Designing a minibinder against a RelE/ParE family toxin

A phenylalanine on one of the target's strands lies amid the site, with leucines nearby and arginines toward the edges. The target is a type II toxin-antitoxin system toxin of the RelE/ParE family, from Terriglobia, and the sequence may be just one domain of it.

Target: MKPFVLTKRAKQDVDEIWDYIAIDNGEAADRVMQALEEGMLRLAKNHGTGHWREELTDKRHRFLLVHSYLIIYRPNTKPLQIVRVLHSSRDVQGILGTLPDAQ

Starting binder, a helical protein of 85 residues: DEEEEEEEEEEELFEAMILIFLLLANLLITAKKDPKKYAKLKKKYVPIVKFIKKQEGLTVDDLKDIASDNENYDMFEEFFELLEQ

Backbone model:
């Protein structure tokens, strides 16, 4: 059994992060990928102490901050499902720009 | 093979949630780096988070669960209290 699985969107998120960093520094891109993988492995091993509530089945999402990146995941899936991987600062500016008071 | 087709149906419900996740993550990062800036961000983010959680039908307890696996979770206590006002 795999310790965790990435959704199609999460795989795209990771690829985009790698591409963005690798333009300037391939070694830095590799270090970020390693840190993200270690975070996902830790979640797969440790998140299981979280308590499953039957009425909140598979709709739950949590996040873990790894340096400047968010790993968004479902704690109640087997294997652990990684739903998105986002950069904390870059994606916030884009999203806030779509809100009425983002200016 | 099985992992490729799952979960696409939930993406649209997810966009407002992503903003919640990002705002909470920025609070965590700022709390570690700059307590004065963190105090300002808490106040700036309260009305934004209140708006989004109301639109998504979320409770403050839901927000607590979302952030619960992070090491610095306890610095959110004042922020969550402000949301309940």
């Amino acid at each position: 059994m795999k310790p965790f699985v990435l959704t199609k969107r999460a795989k795209q998120d990771v690829d985009e992060i790698w591409d963005y960093i690798a333009i300037d520094n391939g070694e830095a891109a590799d270090r970020v990928m390693q840190a993200l993988e270690e975070g996902m492995l830790r979640l797969a091993k440790n998140h299981g102490t979280g308590h499953w509530r039957e009425e909140l089945t598979d709709k739950r999402h949590r996040f873990l901050l790894v340096h400047s990146y968010l790993i968004i995941y479902r704690p109640n899936t087997k294997p652990l499902q990684i739903v998105r991987v986002l950069h904390s600062s870059r994606d916030v500016q884009g999203i806030l720009g779509t809100l009425p008071d983002a200016q | 093979d099985e992992e490729e087709e799952e979960e696409e149906e939930e993406e649209e419900l997810f966009e407002a949630m992503i903003l919640i996740f990002l705002l909470l993550a920025n609070l965590l990062i700022t709390a570690k780096k700059d307590p004065k800036k963190y105090a300002k961000l808490k106040k700036k983010y309260v009305p934004i988070v209140k708006f989004i959680k109301k639109q998504e039908g979320l409770t403050v307890d839901d927000l607590k669960d979302i952030a619960s696996d992070n090491e610095n979770y306890d610095m959110f206590e004042e922020f969550f209290e402000l949301l309940e006002q």

Every structure and verdict here is computed, and none has been checked by experiment. Each mutant is made from and compared with the baseline, the best design up to that point.

What does Glu7His/Glu11Ser/Asp65Tyr do? The binder's Glu7 rests on target Thr7, while Glu11 and Asp65 form salt bridges with target Arg9 and Arg62.

Prediction: The calculation disfavors this mutant. His7 and Ser11 keep no steady contact, Tyr65 lies against target Trp52 and Arg62, and the binder shifts. The new ring probably cannot make up for two lost charge pairs.

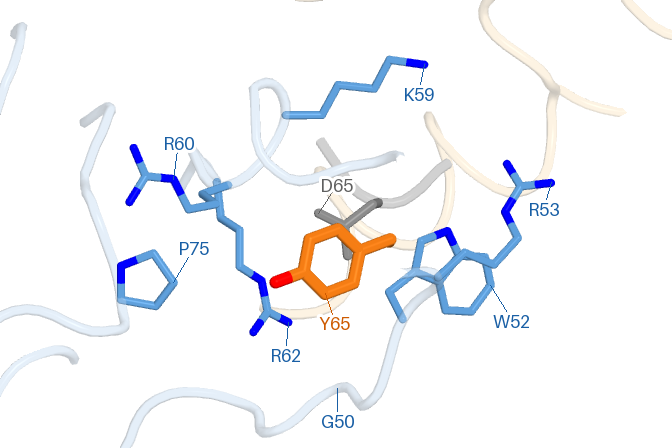
Asp65Tyr near target Trp52 and Arg62, with the old side chain gray, the new one orange and target residues blue. Each close-up shows one of several predicted models, with close polar atoms joined by dashes; the text counts only contacts that most of the models share.

How does Ile18Val/Leu28Trp/Asn70Phe fare? Binder Ile18 grazes target Arg84, Leu86 and Ile95, Leu28 touches target Phe63, and Asn70 hydrogen-bonds to the backbone of target Phe63 and Leu65.

Prediction: It is predicted to be very damaging. In a shifted pose, Val18 meets target Phe63 and Ile72, Trp28 meets Leu65, and Phe70 meets Phe63. A phenyl ring cannot replace an amide's hydrogen bonds, which may explain part of the loss.

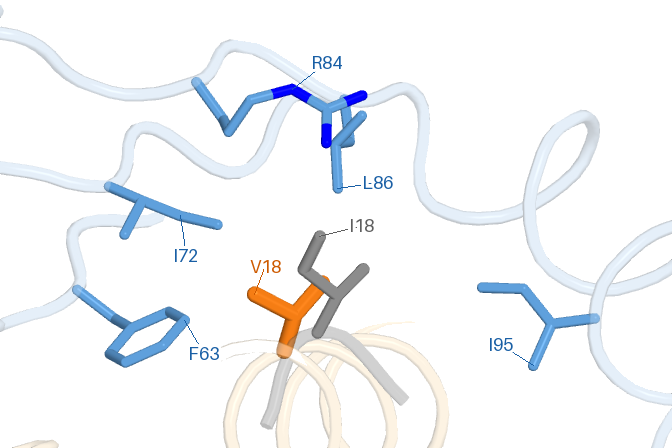
Ile18Val with target Phe63, Ile72, Arg84, Leu86 and Ile95.

What about Glu7Ile/Phe14Leu/Leu28Met? Binder Glu7 and Leu28 touch target Thr7 and Phe63, and Phe14 sits against target His61, Ile72, Val83 and Arg84.

Prediction: This mutant is disfavored. The pose shifts, Ile7 has no steady partner, Met28 touches target Phe63 and Leu65, and Leu14 retains only His61. Leucine seems too small to cover the ring's patch.

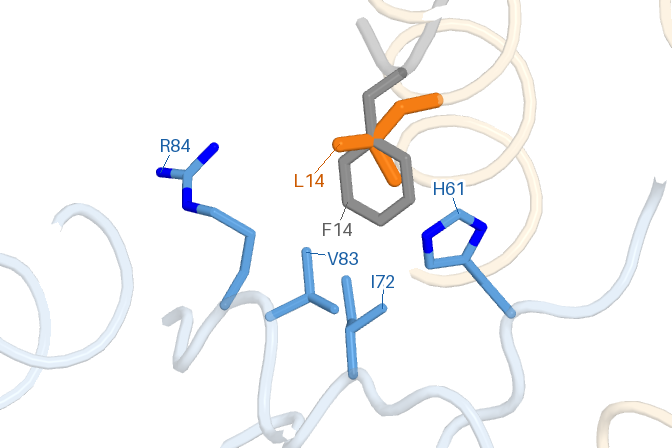
Phe14Leu with target His61, Ile72, Val83 and Arg84.

What follows from Leu22Asp/Ile66Leu/Ala67Glu? Binder Leu22 nestles among target Leu70, Ser88, Asp91 and Val92. Ile66 and Ala67 both touch target Phe63, with Ile66 also bonding to it backbone to backbone.

Prediction: The calculation strongly disfavors it and finds no reliable binding arrangement. A plausible cause is Asp22, which would put a negative charge in a largely nonpolar hollow beside target Asp91.

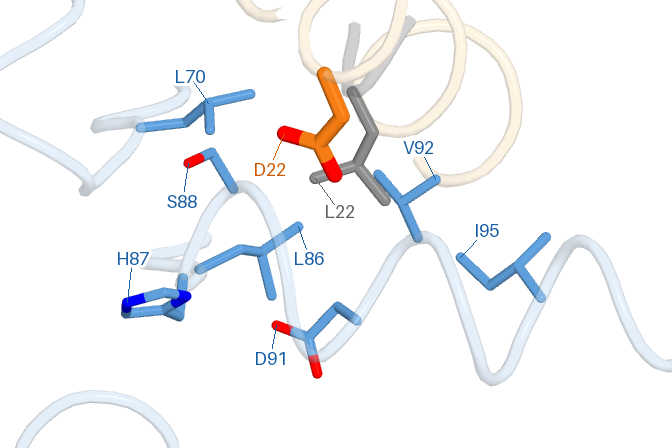
Leu22Asp, laid onto the earlier pose, with target Leu70, Asp91 and Val92.

How does Leu22Ile/Ile29Trp/Asn70Ile compare? Binder Leu22 occupies that hollow, Ile29 touches target Leu65, and Asn70 bonds to the target backbone.

Prediction: The combination is predicted to be severely damaging. No dependable pose emerges, so contacts cannot explain it. Altered branching at 22, bulk at 29 and the missing amide at 70 could each contribute.

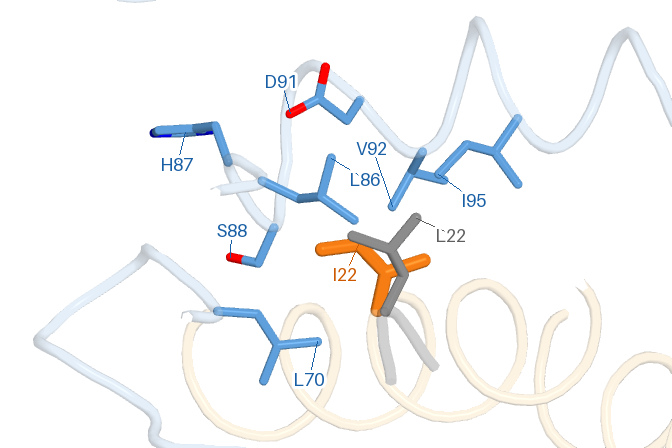
Leu22Ile with target Leu70, Ser88, Asp91 and Val92.

What comes of Leu23Met/Ile29Val/Ile66Ser? Binder Leu23 has no steady partner, Ile29 touches target Leu65, and Ile66 lies against target Phe63, sharing a backbone hydrogen bond.

Prediction: This mutant is favored by the calculation and becomes the baseline, carrying all three mutations forward. Met23 reaches target Leu96, Val29 touches target Ser68, and Ser66 keeps the backbone bond, which needs no large side chain. As the pose shifts, binder Met17, Ile18 and Phe21 gain target Phe63, Ile72 and Leu70, respectively, though other contacts lapse. The first helix may simply sit better.

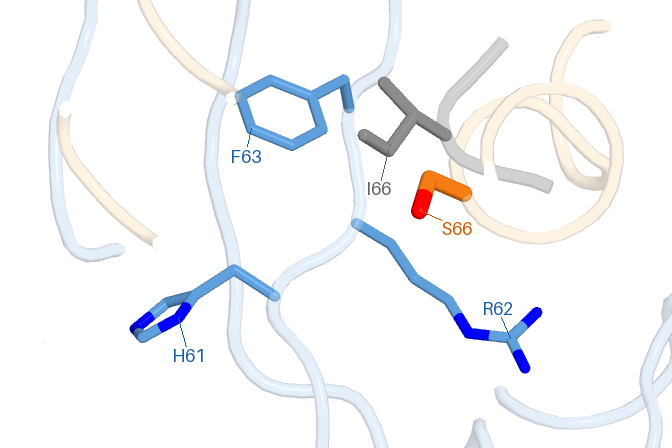
Ile66Ser with target His61, Arg62 and Phe63.

What is the effect of Val29Ile/Ala39Lys/Ser66Ile? Binder Val29 touches target Ser68, Ala39 has no steady contact, and Ser66 pairs with target Phe63.

Prediction: Restoring both isoleucines while adding the lysine is disfavored. Ile29 and Ile66 keep those partners, Ile66 adds target Arg62, and Lys39 finds none. The contacts offer little explanation, but a smaller residue at 29 or 66 may matter, unless Lys39 is responsible.

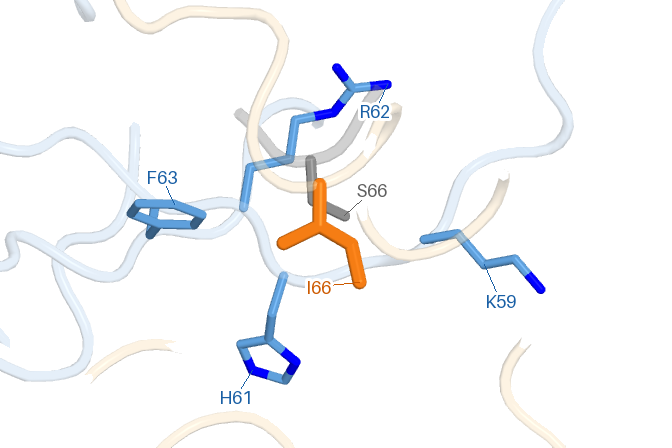
Ser66Ile with target Lys59, His61, Arg62 and Phe63.

How does the binder respond to Glu12Leu/Leu19Ala/Asn26His? Its Glu12 lacks a steady contact, Leu19 rests on target Ile95 and Leu96, and Asn26 on target Ser88 and Ser89.

Prediction: The mutations are predicted to be tolerated, with about the same result, so the baseline stays. Leu12 finds no partner, Ala19 only brushes target Ile95, and His26 adds target Val92. Either Leu19 is dispensable or the histidine offsets its loss.

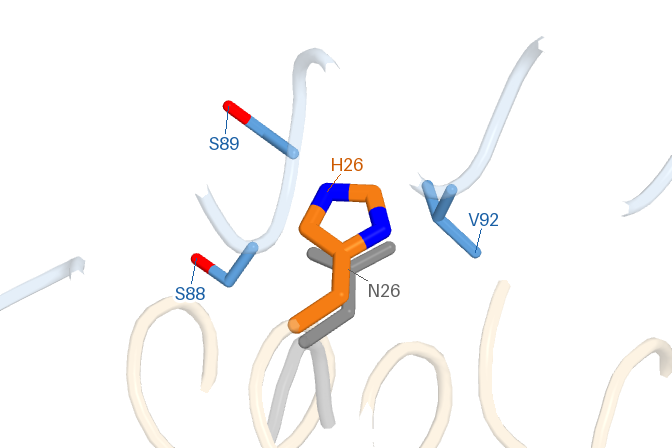
Asn26His with target Ser88, Ser89 and Val92.

And Leu19Ala/Ala25Ser/Ser68Gly? Binder Leu19 touches target Ile95 and Leu96, Ala25 touches target Leu65, and the binder's Ser68 hydrogen-bonds to target Arg62.

Prediction: The calculation strongly disfavors this set. The binder docks differently, with Ala19 on target Phe63, Ser25 without a steady partner and Gly68 grazing target Leu64. Since Leu19Ala was tolerated in other company, suspicion falls partly on glycine, which removes a hydroxyl and may loosen the loop.

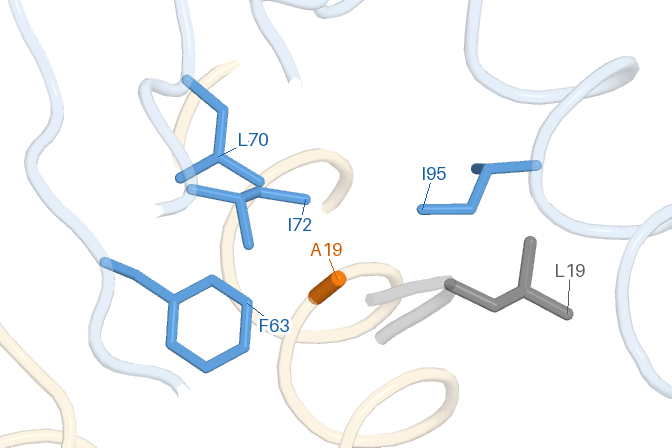
Leu19Ala with target Phe63, Leu70, Ile72 and Ile95, the old binder laid onto the new pose.

What happens with Lys33Gln/Asp65Ser/Ser68Gln? Binder Lys33 makes no steady contact, while Asp65 and Ser68 both engage target Arg62, by salt bridge and hydrogen bonds.

Prediction: Heavy damage is predicted. None of the new residues holds a steady contact, the pose shifts, and binder Asp69 loses target Leu43 and Tyr73. Releasing the arginine probably unsettles this polar edge.

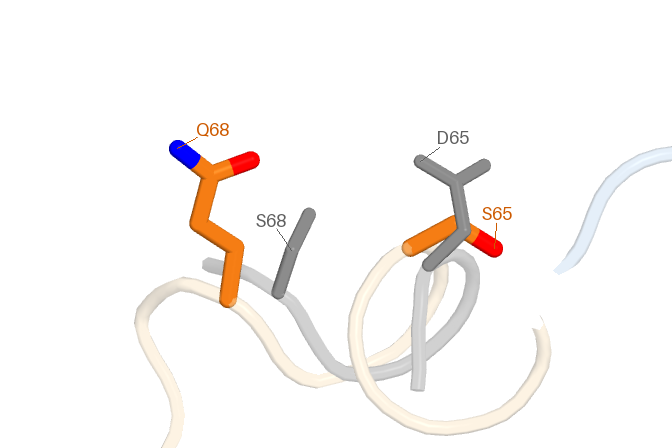
Asp65Ser and Ser68Gln, the old binder laid onto the new pose, with no target residue close enough to draw.

Where does Phe21Leu/Asp65Leu/Asp69Asn lead? Binder Phe21 covers target Phe63 and Leu70, Asp65 pairs with target Arg62, and Asp69 touches target Leu43 and hydrogen-bonds to Tyr73.

Prediction: It is strongly disfavored by the calculation. Leu21 keeps only target Phe63, Leu65 of the binder meets target Leu56, and Asn69 retains the Tyr73 bond. Removing two negative charges near Arg62 while shrinking a central side chain likely costs more than the new packing returns.

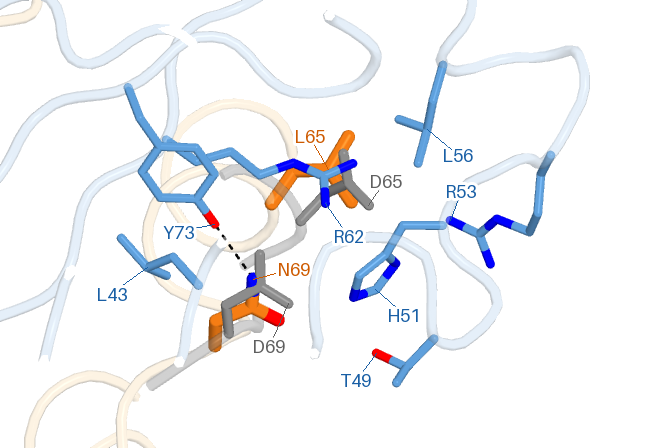
Asp69Asn and Asp65Leu with target Leu43, Leu56, Arg62 and Tyr73.

What does Phe21Met/Asp65Glu/Asn70Glu bring? Binder Phe21 lies on target Phe63 and Leu70, Asp65 pairs with target Arg62, and Asn70 bonds to the backbone of target Phe63 and Leu65.

Prediction: This mutant is predicted to be highly damaging. In a different pose, Met21 and Glu70 have no steady contacts, and Glu65 keeps a backbone hydrogen bond to Arg62 but no salt bridge. Charge alone apparently does not secure that pairing, and glutamate cannot donate hydrogen bonds as asparagine does.

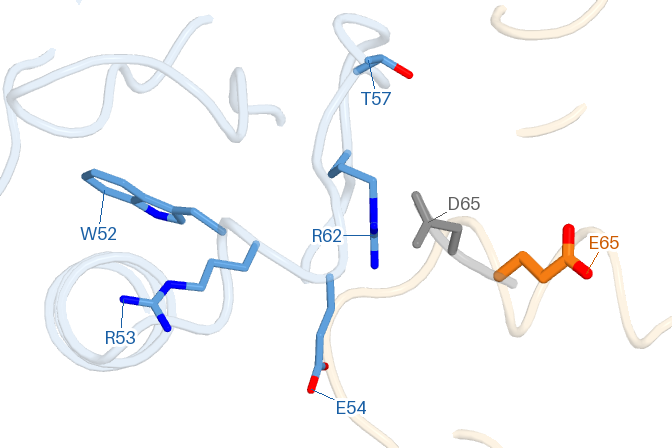
Asp65Glu with target Trp52, Arg53 and Arg62.

How does Phe14Thr/Ala25Trp/Ser68Gln turn out? Binder Phe14 sits on target His61, Ile72 and Val83, Ala25 on target Leu65, and binder Ser68 bonds to target Arg62.

Prediction: The calculation disfavors it by a wide margin. Thr14 loses its patch, although Gln68 still bonds to Arg62 and Trp25 spreads over target Leu65, His67, Ser68, Tyr69 and Ser88. Binder Leu28 loses target Leu65. The tryptophan may crowd its neighbor, and its contacts seem not to repay the missing ring at 14.

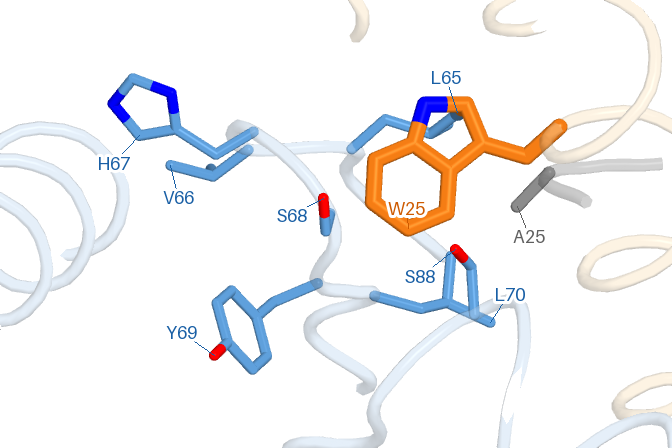
Ala25Trp with target Leu65, His67, Ser68, Tyr69 and Ser88.

What is expected of Phe21Tyr/Leu22Ala/Glu71Arg? Binder Phe21 touches target Phe63 and Leu70, Leu22 touches target Leu70, Leu86, Asp91 and Val92, and Glu71 forms a salt bridge with target Arg42.

Prediction: A large setback is predicted. Tyr21 gains contacts, including a hydrogen bond to the backbone of target His61, but Ala22 reaches only Val92 and Arg71 sits near the like-charged Arg42. An underfilled hollow and charge repulsion are the likely costs.

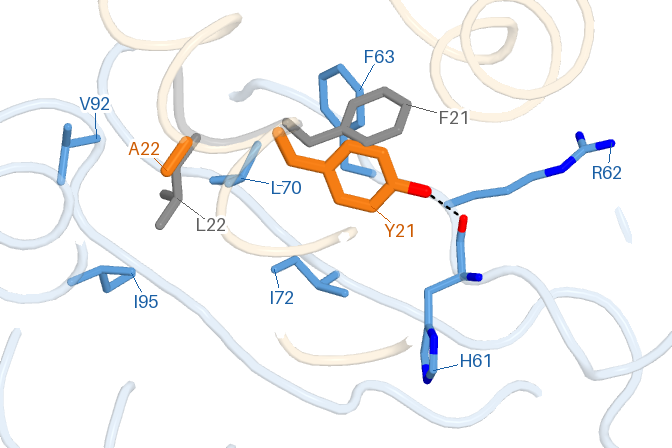
Leu22Ala and Phe21Tyr with target His61, Phe63, Leu70 and Val92.

How about Leu19Glu/Asn26Ser/Val29Ile? Binder Leu19 rests on target Ile95 and Leu96, Asn26 on target Ser88 and Ser89, and Val29 on target Ser68.

Prediction: The mutant is strongly disfavored, and no trustworthy pose is found. Alanine at 19 was tolerated once, so a charge against this nonpolar surface may be harder to accept than lost bulk, though the other mutations could contribute.

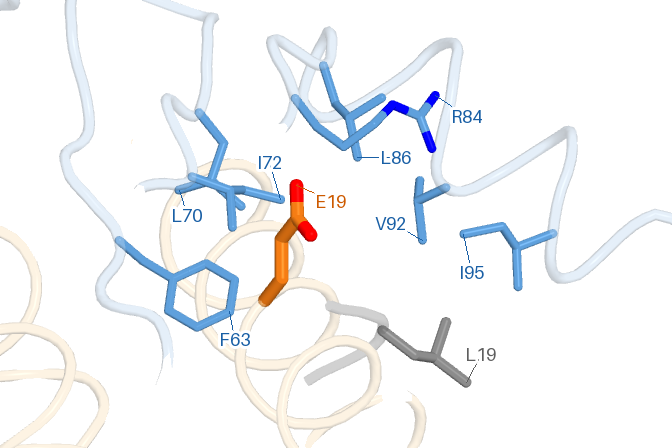
Leu19Glu, laid onto the earlier pose, with target Phe63, Val92 and Ile95.

What results from Ile18Pro/Phe21Glu/Leu28Lys? Binder Ile18 contacts target Phe63 and Ile72, Phe21 contacts target Phe63 and Leu70, and Leu28 contacts target Leu65.

Prediction: These mutations are predicted to be severely damaging, leaving no credible placement. Proline tends to break helices, and two charges now occupy a nonpolar face. Either could suffice.

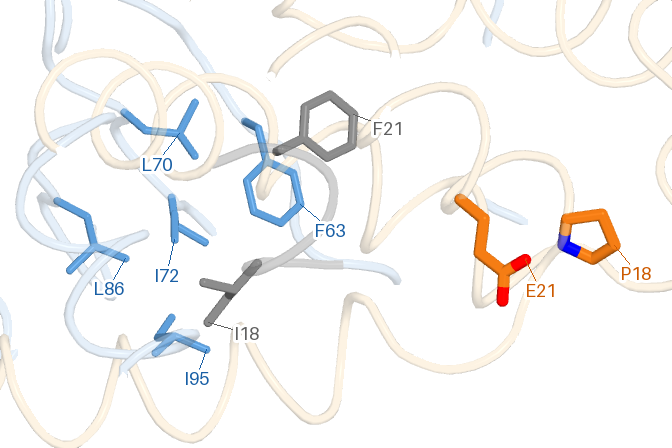
Ile18Pro and Phe21Glu, laid onto the earlier pose, with target Phe63, Leu70 and Ile72.

What does Ala25Ser/Glu56Tyr/Leu58Ile change? Binder Ala25 touches target Leu65, while Glu56 and Leu58 have no steady contacts.

Prediction: The set is predicted to be advantageous and becomes the baseline. Ser25 keeps target Leu65, Tyr56 grazes target Leu99, and Ile58 has no steady partner. Binder Glu15 and Leu19 gain target Leu99, and Ile18 gains Ile95. Better packing along that target helix may be the reason, but no single mutation can be credited, and Ala25Ser also appeared in a strongly disfavored mutant.

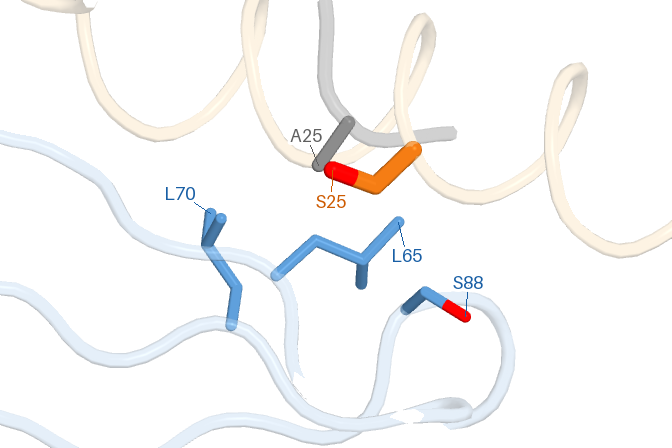
Ala25Ser with target Leu65, Leu70 and Ser88.

The best design overall is this one, carrying Leu23Met/Ala25Ser/Ile29Val/Glu56Tyr/Leu58Ile/Ile66Ser. The calculation favors it greatly over the start and is confident of its interface.

Final binder: DEEEEEEEEEEELFEAMILIFLMLSNLLVTAKKDPKKYAKLKKKYVPIVKFIKKQYGITVDDLKDSASDNENYDMFEEFFELLEQ

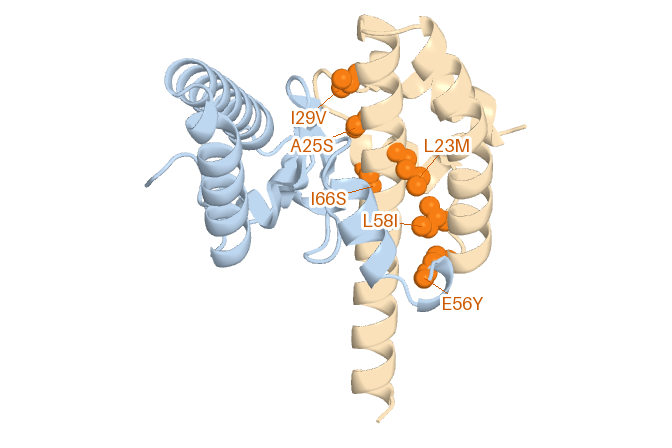
The final complex, with the target pale blue, the binder pale orange and side chains that differ from the start as orange spheres.

So what does this target want? The predictions favor a nonpolar helix face over target Phe63, Leu65, Leu70, Ile72, Val92 and Ile95. On the binder, that means phenylalanine at 14 and 21, leucine at 22, and hydrophobic support from 17, 18, 19, 23 and 28. Small residues appear to suit 25, 29 and 66.

Alongside, they favor hydrogen bonds from binder Ser66 and Asn70 to the backbone of target Phe63, and acidic residues facing the target's arginines: in the final model, Asp69 pairs with Arg62 and Glu71 with Arg42. Asp65 and Ser68 also seem worth keeping, as every mutant replacing either was disfavored.

The predictions argue against charges or proline in the nonpolar face, smaller residues at 14, 21 or 22, loss of the amide at 70, and a positive charge opposite target Arg42. Because mutations always came in threes, each of these preferences remains an inference.